# Tuning an antibody Fv against a STAS domain

Our target is a STAS domain-containing protein from the TACK group: MSERRKVLIDVFPTGICGCGQRQSENIELFNLMREVKRDFEGKVELNIMDYGTHIDEALLRLNQILEASGKGRLIELGLGAQLFRSLIPLIAINGKIAFTTSVPSKEALYAKIREALMT

Our starting antibody Fv is: VH: QVQLVQSGGGVVQPRRSLRLSCAASGFTFEVFAMHWVRQAPGKGLEWVAVIRALGKIKYYADSVKGRFTVSRDNSKNTLYLQMNSLRAEDTSVYYCAREKPFSISPNGPSRYLDTWGQGTLVTVSS VL: QPVLTQPPSASGSPGQRVTISCSGSSSNIGSSEVNWYQQLPGTAPKLLIYSNDLRASGVPDRFSGSKSGTSASLAISGLQSEDEAVYYCAAPDSSLNYATVFGGGTKLTVL

In silico complex, binder last:
Amino acid sequence: MSERRKVLIDVFPTGICGCGQRQSENIELFNLMREVKRDFEGKVELNIMDYGTHIDEALLRLNQILEASGKGRLIELGLGAQLFRSLIPLIAINGKIAFTTSVPSKEALYAKIREALMT
Amino acid sequence: QVQLVQSGGGVVQPRRSLRLSCAASGFTFEVFAMHWVRQAPGKGLEWVAVIRALGKIKYYADSVKGRFTVSRDNSKNTLYLQMNSLRAEDTSVYYCAREKPFSISPNGPSRYLDTWGQGTLVTVSS
Amino acid sequence: QPVLTQPPSASGSPGQRVTISCSGSSSNIGSSEVNWYQQLPGTAPKLLIYSNDLRASGVPDRFSGSKSGTSASLAISGLQSEDEAVYYCAAPDSSLNYATVFGGGTKLTVL
Repeated sequence: MSERRKVLIDVFPTGICGCGQRQSENIELFNLMREVKRDFEGKVELNIMDYGTHIDEALLRLNQILEASGKGRLIELGLGAQLFRSLIPLIAINGKIAFTTSVPSKEALYAKIREALMT
Repeated sequence: QVQLVQSGGGVVQPRRSLRLSCAASGFTFEVFAMHWVRQAPGKGLEWVAVIRALGKIKYYADSVKGRFTVSRDNSKNTLYLQMNSLRAEDTSVYYCAREKPFSISPNGPSRYLDTWGQGTLVTVSS
Repeated sequence: QPVLTQPPSASGSPGQRVTISCSGSSSNIGSSEVNWYQQLPGTAPKLLIYSNDLRASGVPDRFSGSKSGTSASLAISGLQSEDEAVYYCAAPDSSLNYATVFGGGTKLTVL
């Protein structure tokens, strides 16, 4: 465990405004994350953001991921809400952006997780 | 290695004060809500307090409201519990714990404590 | 104030299946997801099950959780002597600004 690092997966769901149209996309995303937890048990750590109760935690983490990915911070750019909405759903792997704007296929996600596990 | 290492416990007299510390390492402390949970000798777990990432939103159990203050110093990766006006019934092992926000479905919030400190005994006796 | 209700004790023989119940209300289990913690003697609690039925890292698949209405259940199959511990259920409670409430704990004895 201590010599083999877990792959960190940060998940930013869609539907900040609570729009019903995107609820089915979040269900798809959450089902995919349950499969990831099952199939990579012990090898991944999932952090799924809860905007309803933990928006400040979500925004702080997103800014860290954007900085690590060379995109700058949302708050410093003055584009917070609009840019944030254009990026979600977002998945980061080991603190760097892997997927934005839509739920990836299981194949694409698993390929990136396996690649991260090999490093 | 995600770790929470606690300090600051001891034996104190009633109506005195004590501050507990919980030092975090191995994760980005500032983006996690943090909790205090206590356990009286031979008893079950009792939630005490939560502080969110920015340190402005805090909630307390009724049994400690007005006497205990939770705080955090994100620059030192440290969580604190200031315990004032201590009573015999505050005698407990105090645990700090990291909350990981995780929601899989529309079933409501899932707030679980995935990492716990080793515990710090506070004994309030005359 | 709200405390989730668990039996104070449970027991089973090695290899058997034991179930630990947890009863709450619409403000906690009925509206939030349930977590389970294992506390071995003399140690800090450890996350066992989260989000009703997901196992924490390193937890064997013989541990399983479920939720129905305002009740939850932890099942342990293939019981082993190292499973002897106190088990706590927990959930956020909406009437308490989603503060966590715990069950009273169930002391599991392996016969």

The site spans a helix carrying F30 and R34, a strand from E45 to I48, a loop through H54, and a helix from I55 to Q64. Target residues have no prefix, while H: and L: mark the heavy and light chains, each numbered sequentially. All structures and binding effects here are computed predictions, not experimental findings. Each step modifies the parent sequence, our best design so far, and is compared with it.

## Step 1: L:P92L

We begin in CDR-L3, where L:P92 has no stable contact with the target. The leucine variant is a poorer predicted binder, so we keep the proline. No reliable complex emerges, leaving the cause open.

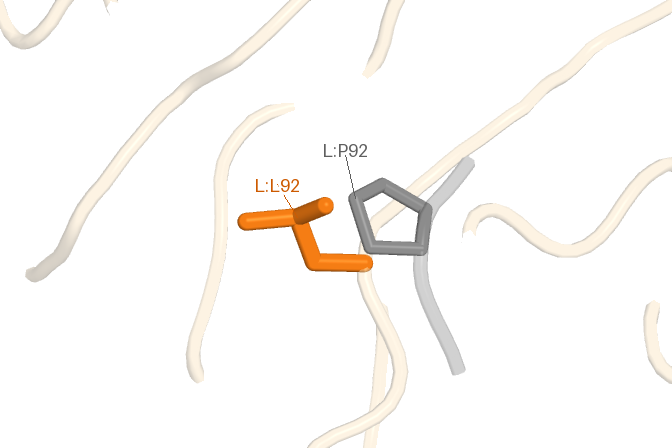
L:P92L, with no target residue near enough to draw; close-ups show old side chains in gray, new ones in orange and target residues in blue. Dashes in these pictures mark polar contacts in a single prediction; the discussion ignores those that don't recur across predictions.

## Step 2: H:T28N + H:S103T

H:T28 in CDR-H1 grazes R61 and Q64, and H:S103 in CDR-H3 grazes F30 and I48. The pair is predicted to improve binding and enters the parent sequence. H:N28 hydrogen-bonds to Q64, while H:T103 remains a light contact. Pairing amides is a plausible gain, though we cannot separate the substitutions.

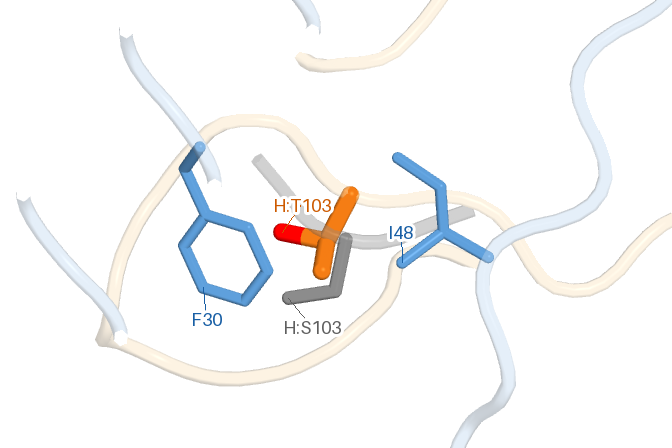
H:S103T beside F30 and I48.

## Step 3: H:P106A

In CDR-H3, H:P106 rests against F30. Alanine outperforms it in silico, and we carry it forward. H:A106 merely brushes Q23, so contacts don't explain the gain; perhaps the loop settles better without the ring's constraint.

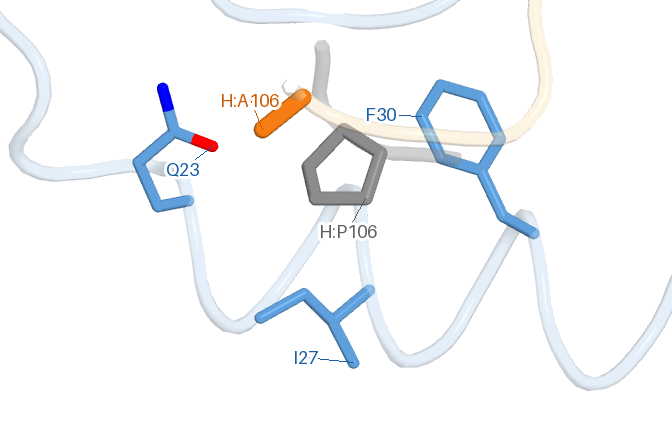
H:P106A with Q23, I27 and F30.

## Step 4: H:S105I

Next door, H:S105 just reaches F30. Isoleucine is predicted to impair binding sharply and is dropped. It only skims R34, while H:P101 leaves M49 and H:T103 loses its backbone hydrogen bond with I48. The branched side chain probably disturbs the loop's fit.

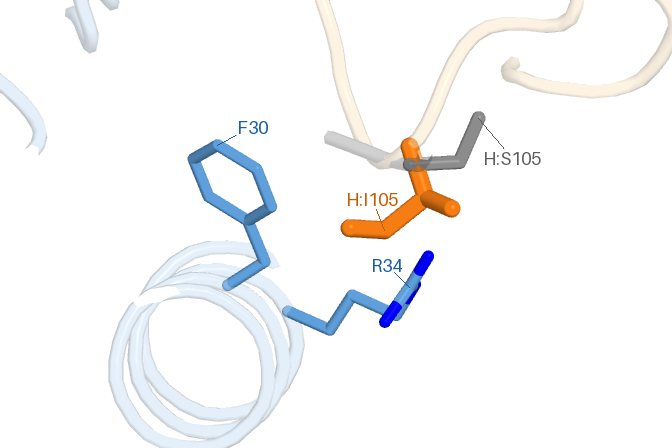
H:S105I near F30 and R34.

## Step 5: H:E30R + H:T103S

H:E30 hydrogen-bonds to Q64; H:T103 bonds to the I48 backbone and leans on D50. This variant is a much poorer predicted binder, and the parent sequence stands. Serine preserves the threonine's contacts, but H:R30 gives up the Q64 bond. That makes arginine the likelier culprit, especially with positively charged R61 nearby.

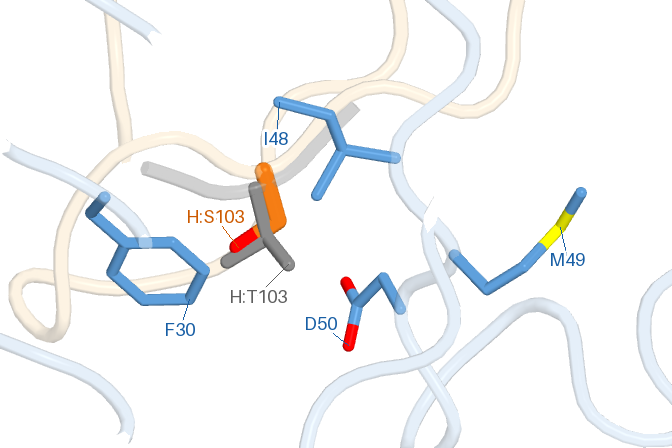
H:T103S with F30, I48, M49 and D50.

## Step 6: H:V31F + H:I104M

H:V31 lies against L60 and R61, and H:I104 against F30 and R34. The combination underperforms badly in silico and is discarded. Its placement is uncertain, so crowding by the aromatic ring is only a guess.

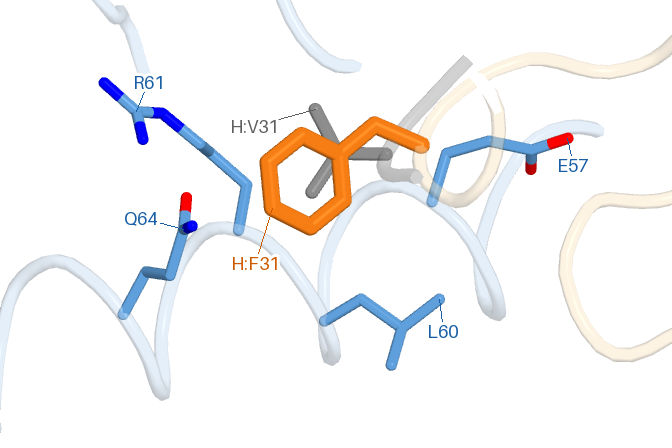
H:V31F beside E57, L60, R61 and Q64.

## Step 7: H:I57K + H:S110G

H:I57 in CDR-H2 brushes D56, while H:S110 in CDR-H3 has no lasting contact. We get a better predicted binder and keep both. H:K57 packs against D56 and forms a salt bridge, a natural match for a carboxylate. H:G110 grazes H54, and its neighbors H:P109 and H:R111 settle onto D50 and H54, so added flexibility may also contribute.

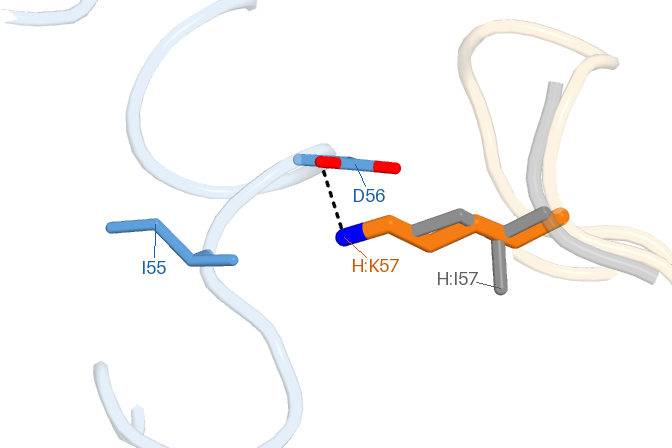
H:I57K next to I55 and D56.

## Step 8: H:I104K + H:A106N

H:I104 now nestles among F30, R34 and I48, and H:A106 lightly touches Q23 and F30. These substitutions are predicted to impair binding severely, so neither stays. Lysine retains only F30, asparagine finds no partner, and H:P101 loses its I48 backbone bond. A positive charge seems ill suited to a greasy patch bordered by R34.

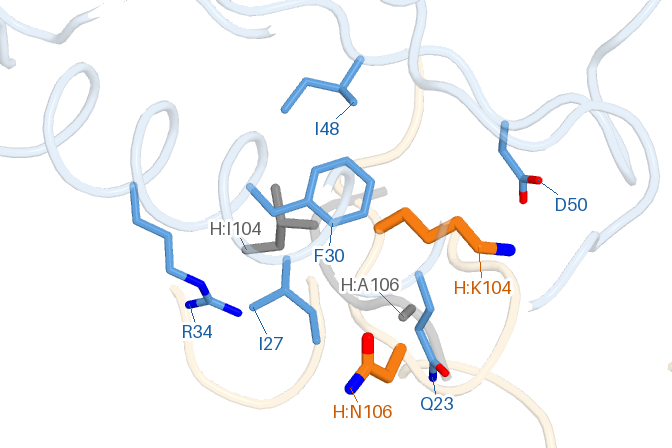
H:I104K + H:A106N amid Q23, I27, F30, R34, I48 and D50.

## Step 9: H:I104M + H:A106P

The same residues change again, H:I104 on its hydrophobic patch and H:A106 at the edge. This pair underperforms in silico and is set aside. Methionine keeps the isoleucine's partners and adds M33, and proline regains F30, but H:T103 loses its I48 backbone bond. Since this reverses step 3, proline may explain the decline.

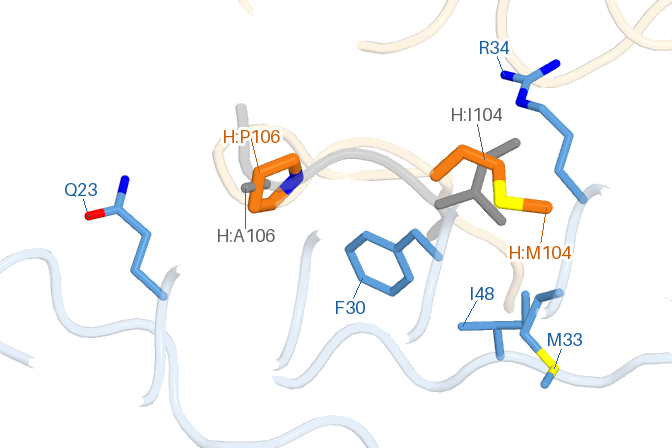
H:I104M + H:A106P with Q23, F30, M33, R34 and I48.

## Step 10: L:D53S + L:Y98R

L:D53 in CDR-L2 now only skims R34, and L:Y98 in CDR-L3 rests on T53. The result is a far poorer predicted binder, which we drop. Serine loses touch, arginine still meets T53, and H:K100 and H:P101 lose hydrogen bonds to the target strand. The light chain may help position CDR-H3.

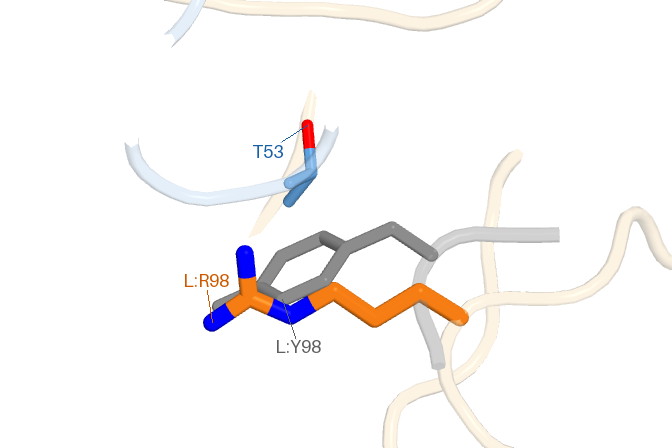
L:Y98R against T53.

## Step 11: H:E99L + L:P92L

H:E99 in CDR-H3 hydrogen-bonds to H54, while L:P92 still lacks a stable contact. Together the leucines are predicted to improve binding, and both join the parent sequence. H:L99 packs against H54, and L:L92 grazes it. H:R111 gains a salt bridge with D50, and H:I104 a backbone hydrogen bond to R34. The histidine may prefer nonpolar cover. Step 1 points toward H:E99L as the source, although that parent sequence was different.

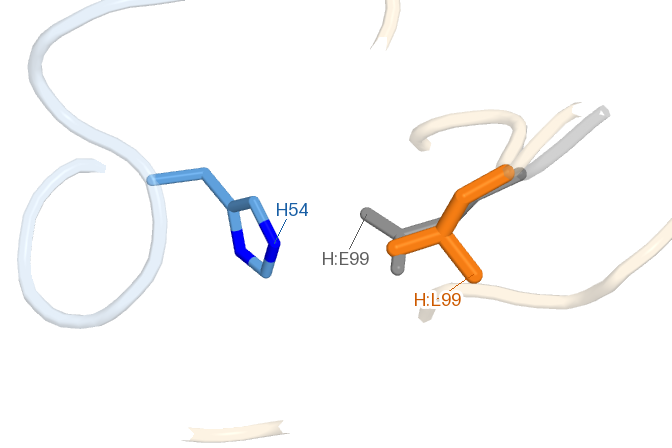
H:E99L beside H54.

## Step 12: H:P101M + L:L92A

H:P101 sits against N47 and M49 and bonds to the I48 backbone; L:L92 brushes H54. This variant underperforms heavily in silico and is not kept. Methionine touches M49 and H54, alanine loses contact, and both H:M101 and H:F102 lack the I48 backbone bond. Proline may hold this stretch in shape for pairing.

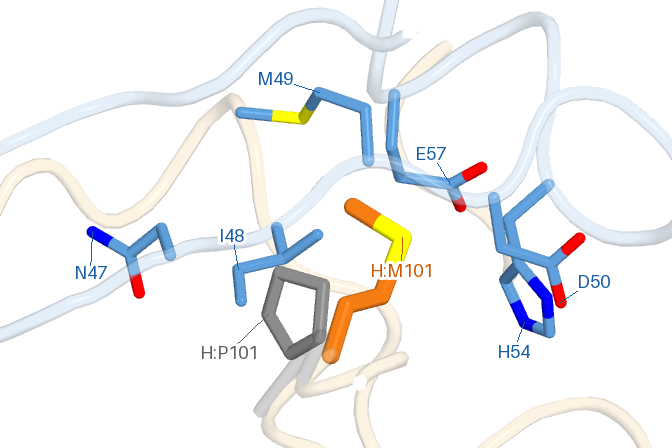
H:P101M among N47, I48, M49, D50, H54 and E57.

## Step 13: H:K57N + H:P101V

Here we replace H:K57, the salt-bridge partner of D56, and H:P101 on the strand. The pair is predicted to impair binding greatly, leaving the parent sequence unchanged. Asparagine loses D56, valine shifts to D50, and backbone pairing with I48 disappears across H:101 to H:103. This again suggests a structural role for proline, though the lost charge may matter too.

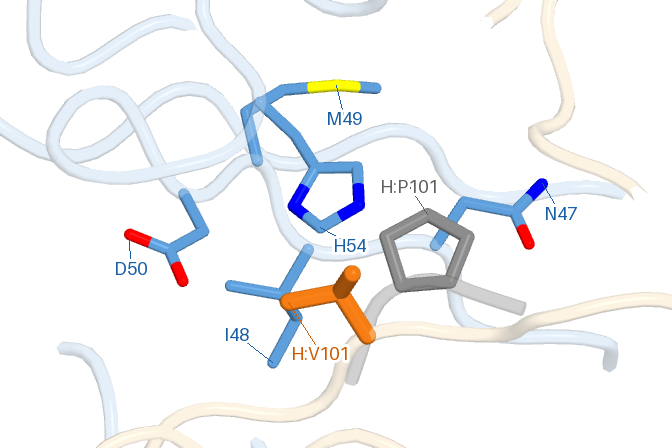
H:P101V with N47, I48, M49, D50 and H54.

## Step 14: H:V31D + H:I104F

H:V31 covers L60 and R61; H:I104 contacts F30, R34 and I48. Changing both gives a much poorer predicted binder, which we discard. There is no dependable complex to inspect, but a charge against L60 or a ring crowding F30 could be responsible.

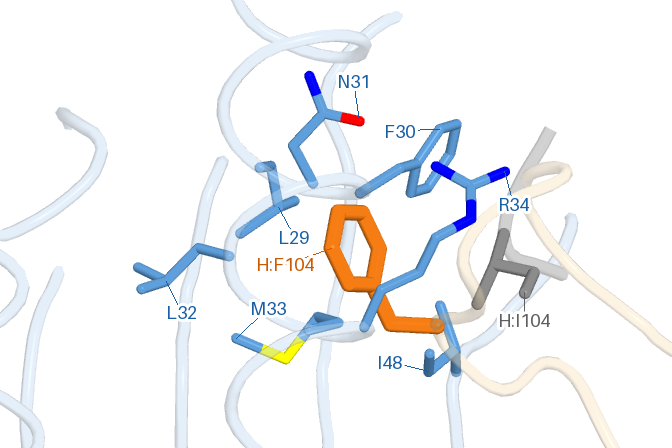
H:I104F, overlaid on the parent sequence's complex, with L29 through R34 and I48.

## Step 15: H:V31Y + H:K57Q

H:V31 contacts L60 and R61, and H:K57 pairs with D56. In silico, the variant underperforms by a wide margin and is dropped. Its placement is unresolved; tyrosine adds bulk and glutamine removes a charge, and either could be costly.

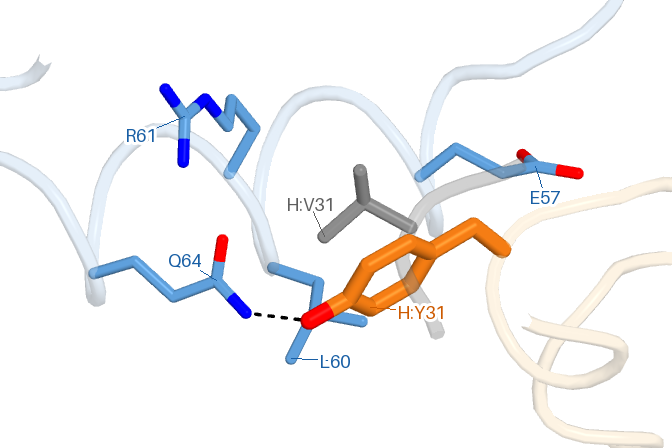
H:V31Y near E57, L60, R61 and Q64.

## The resulting design

Our best design comes from step 11 and carries H:T28N + H:I57K + H:E99L + H:S103T + H:P106A + H:S110G + L:P92L. It is a far better predicted binder than the start, with a confidently modelled interface.

Its sequence is: VH: QVQLVQSGGGVVQPRRSLRLSCAASGFNFEVFAMHWVRQAPGKGLEWVAVIRALGKKKYYADSVKGRFTVSRDNSKNTLYLQMNSLRAEDTSVYYCARLKPFTISANGPGRYLDTWGQGTLVTVSS VL: QPVLTQPPSASGSPGQRVTISCSGSSSNIGSSEVNWYQQLPGTAPKLLIYSNDLRASGVPDRFSGSKSGTSASLAISGLQSEDEAVYYCAALDSSLNYATVFGGGTKLTVL

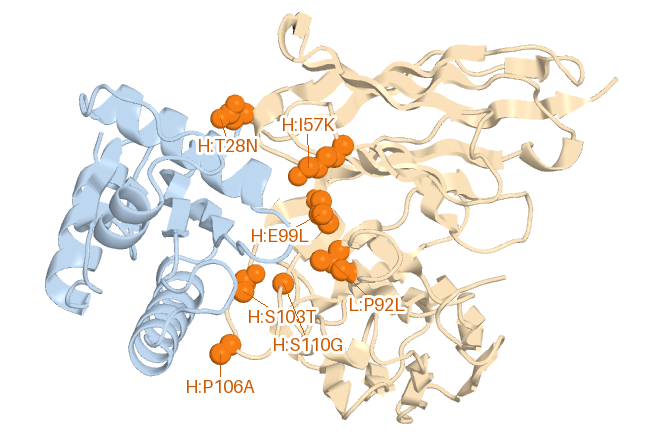
The final complex, with the target pale blue, the binder pale orange and side chains that differ from the start as orange spheres.

## What this target wants

The predictions favor a heavy-chain interface centered on CDR-H3, with H:P101, H:F102 and H:T103 pairing with the I48 backbone. Around that core they favor nonpolar side chains: H:F102 on L46 and I48, H:I104 between F30, R34 and I48, H:L99 on H54, and compact H:V31 on L60 and R61.

The target's acids are met by positive charges: H:R98 at E45, H:R111 at D50, H:K57 at D56 and H:R52 at E57. Q64 takes hydrogen bonds from H:N28 and H:E30, and L:Y98 adds aromatic packing on T53.

The predictions argue most directly against isoleucine at H:105 and proline at H:106. From paired substitutions, they also caution against replacing H:P101, putting rings or charges at H:31 or H:104, reversing the charge at H:30, neutralizing H:K57, or combining L:D53S + L:Y98R. Above all, they favor keeping CDR-H3 seated along the target strand, even over extra side-chain contact.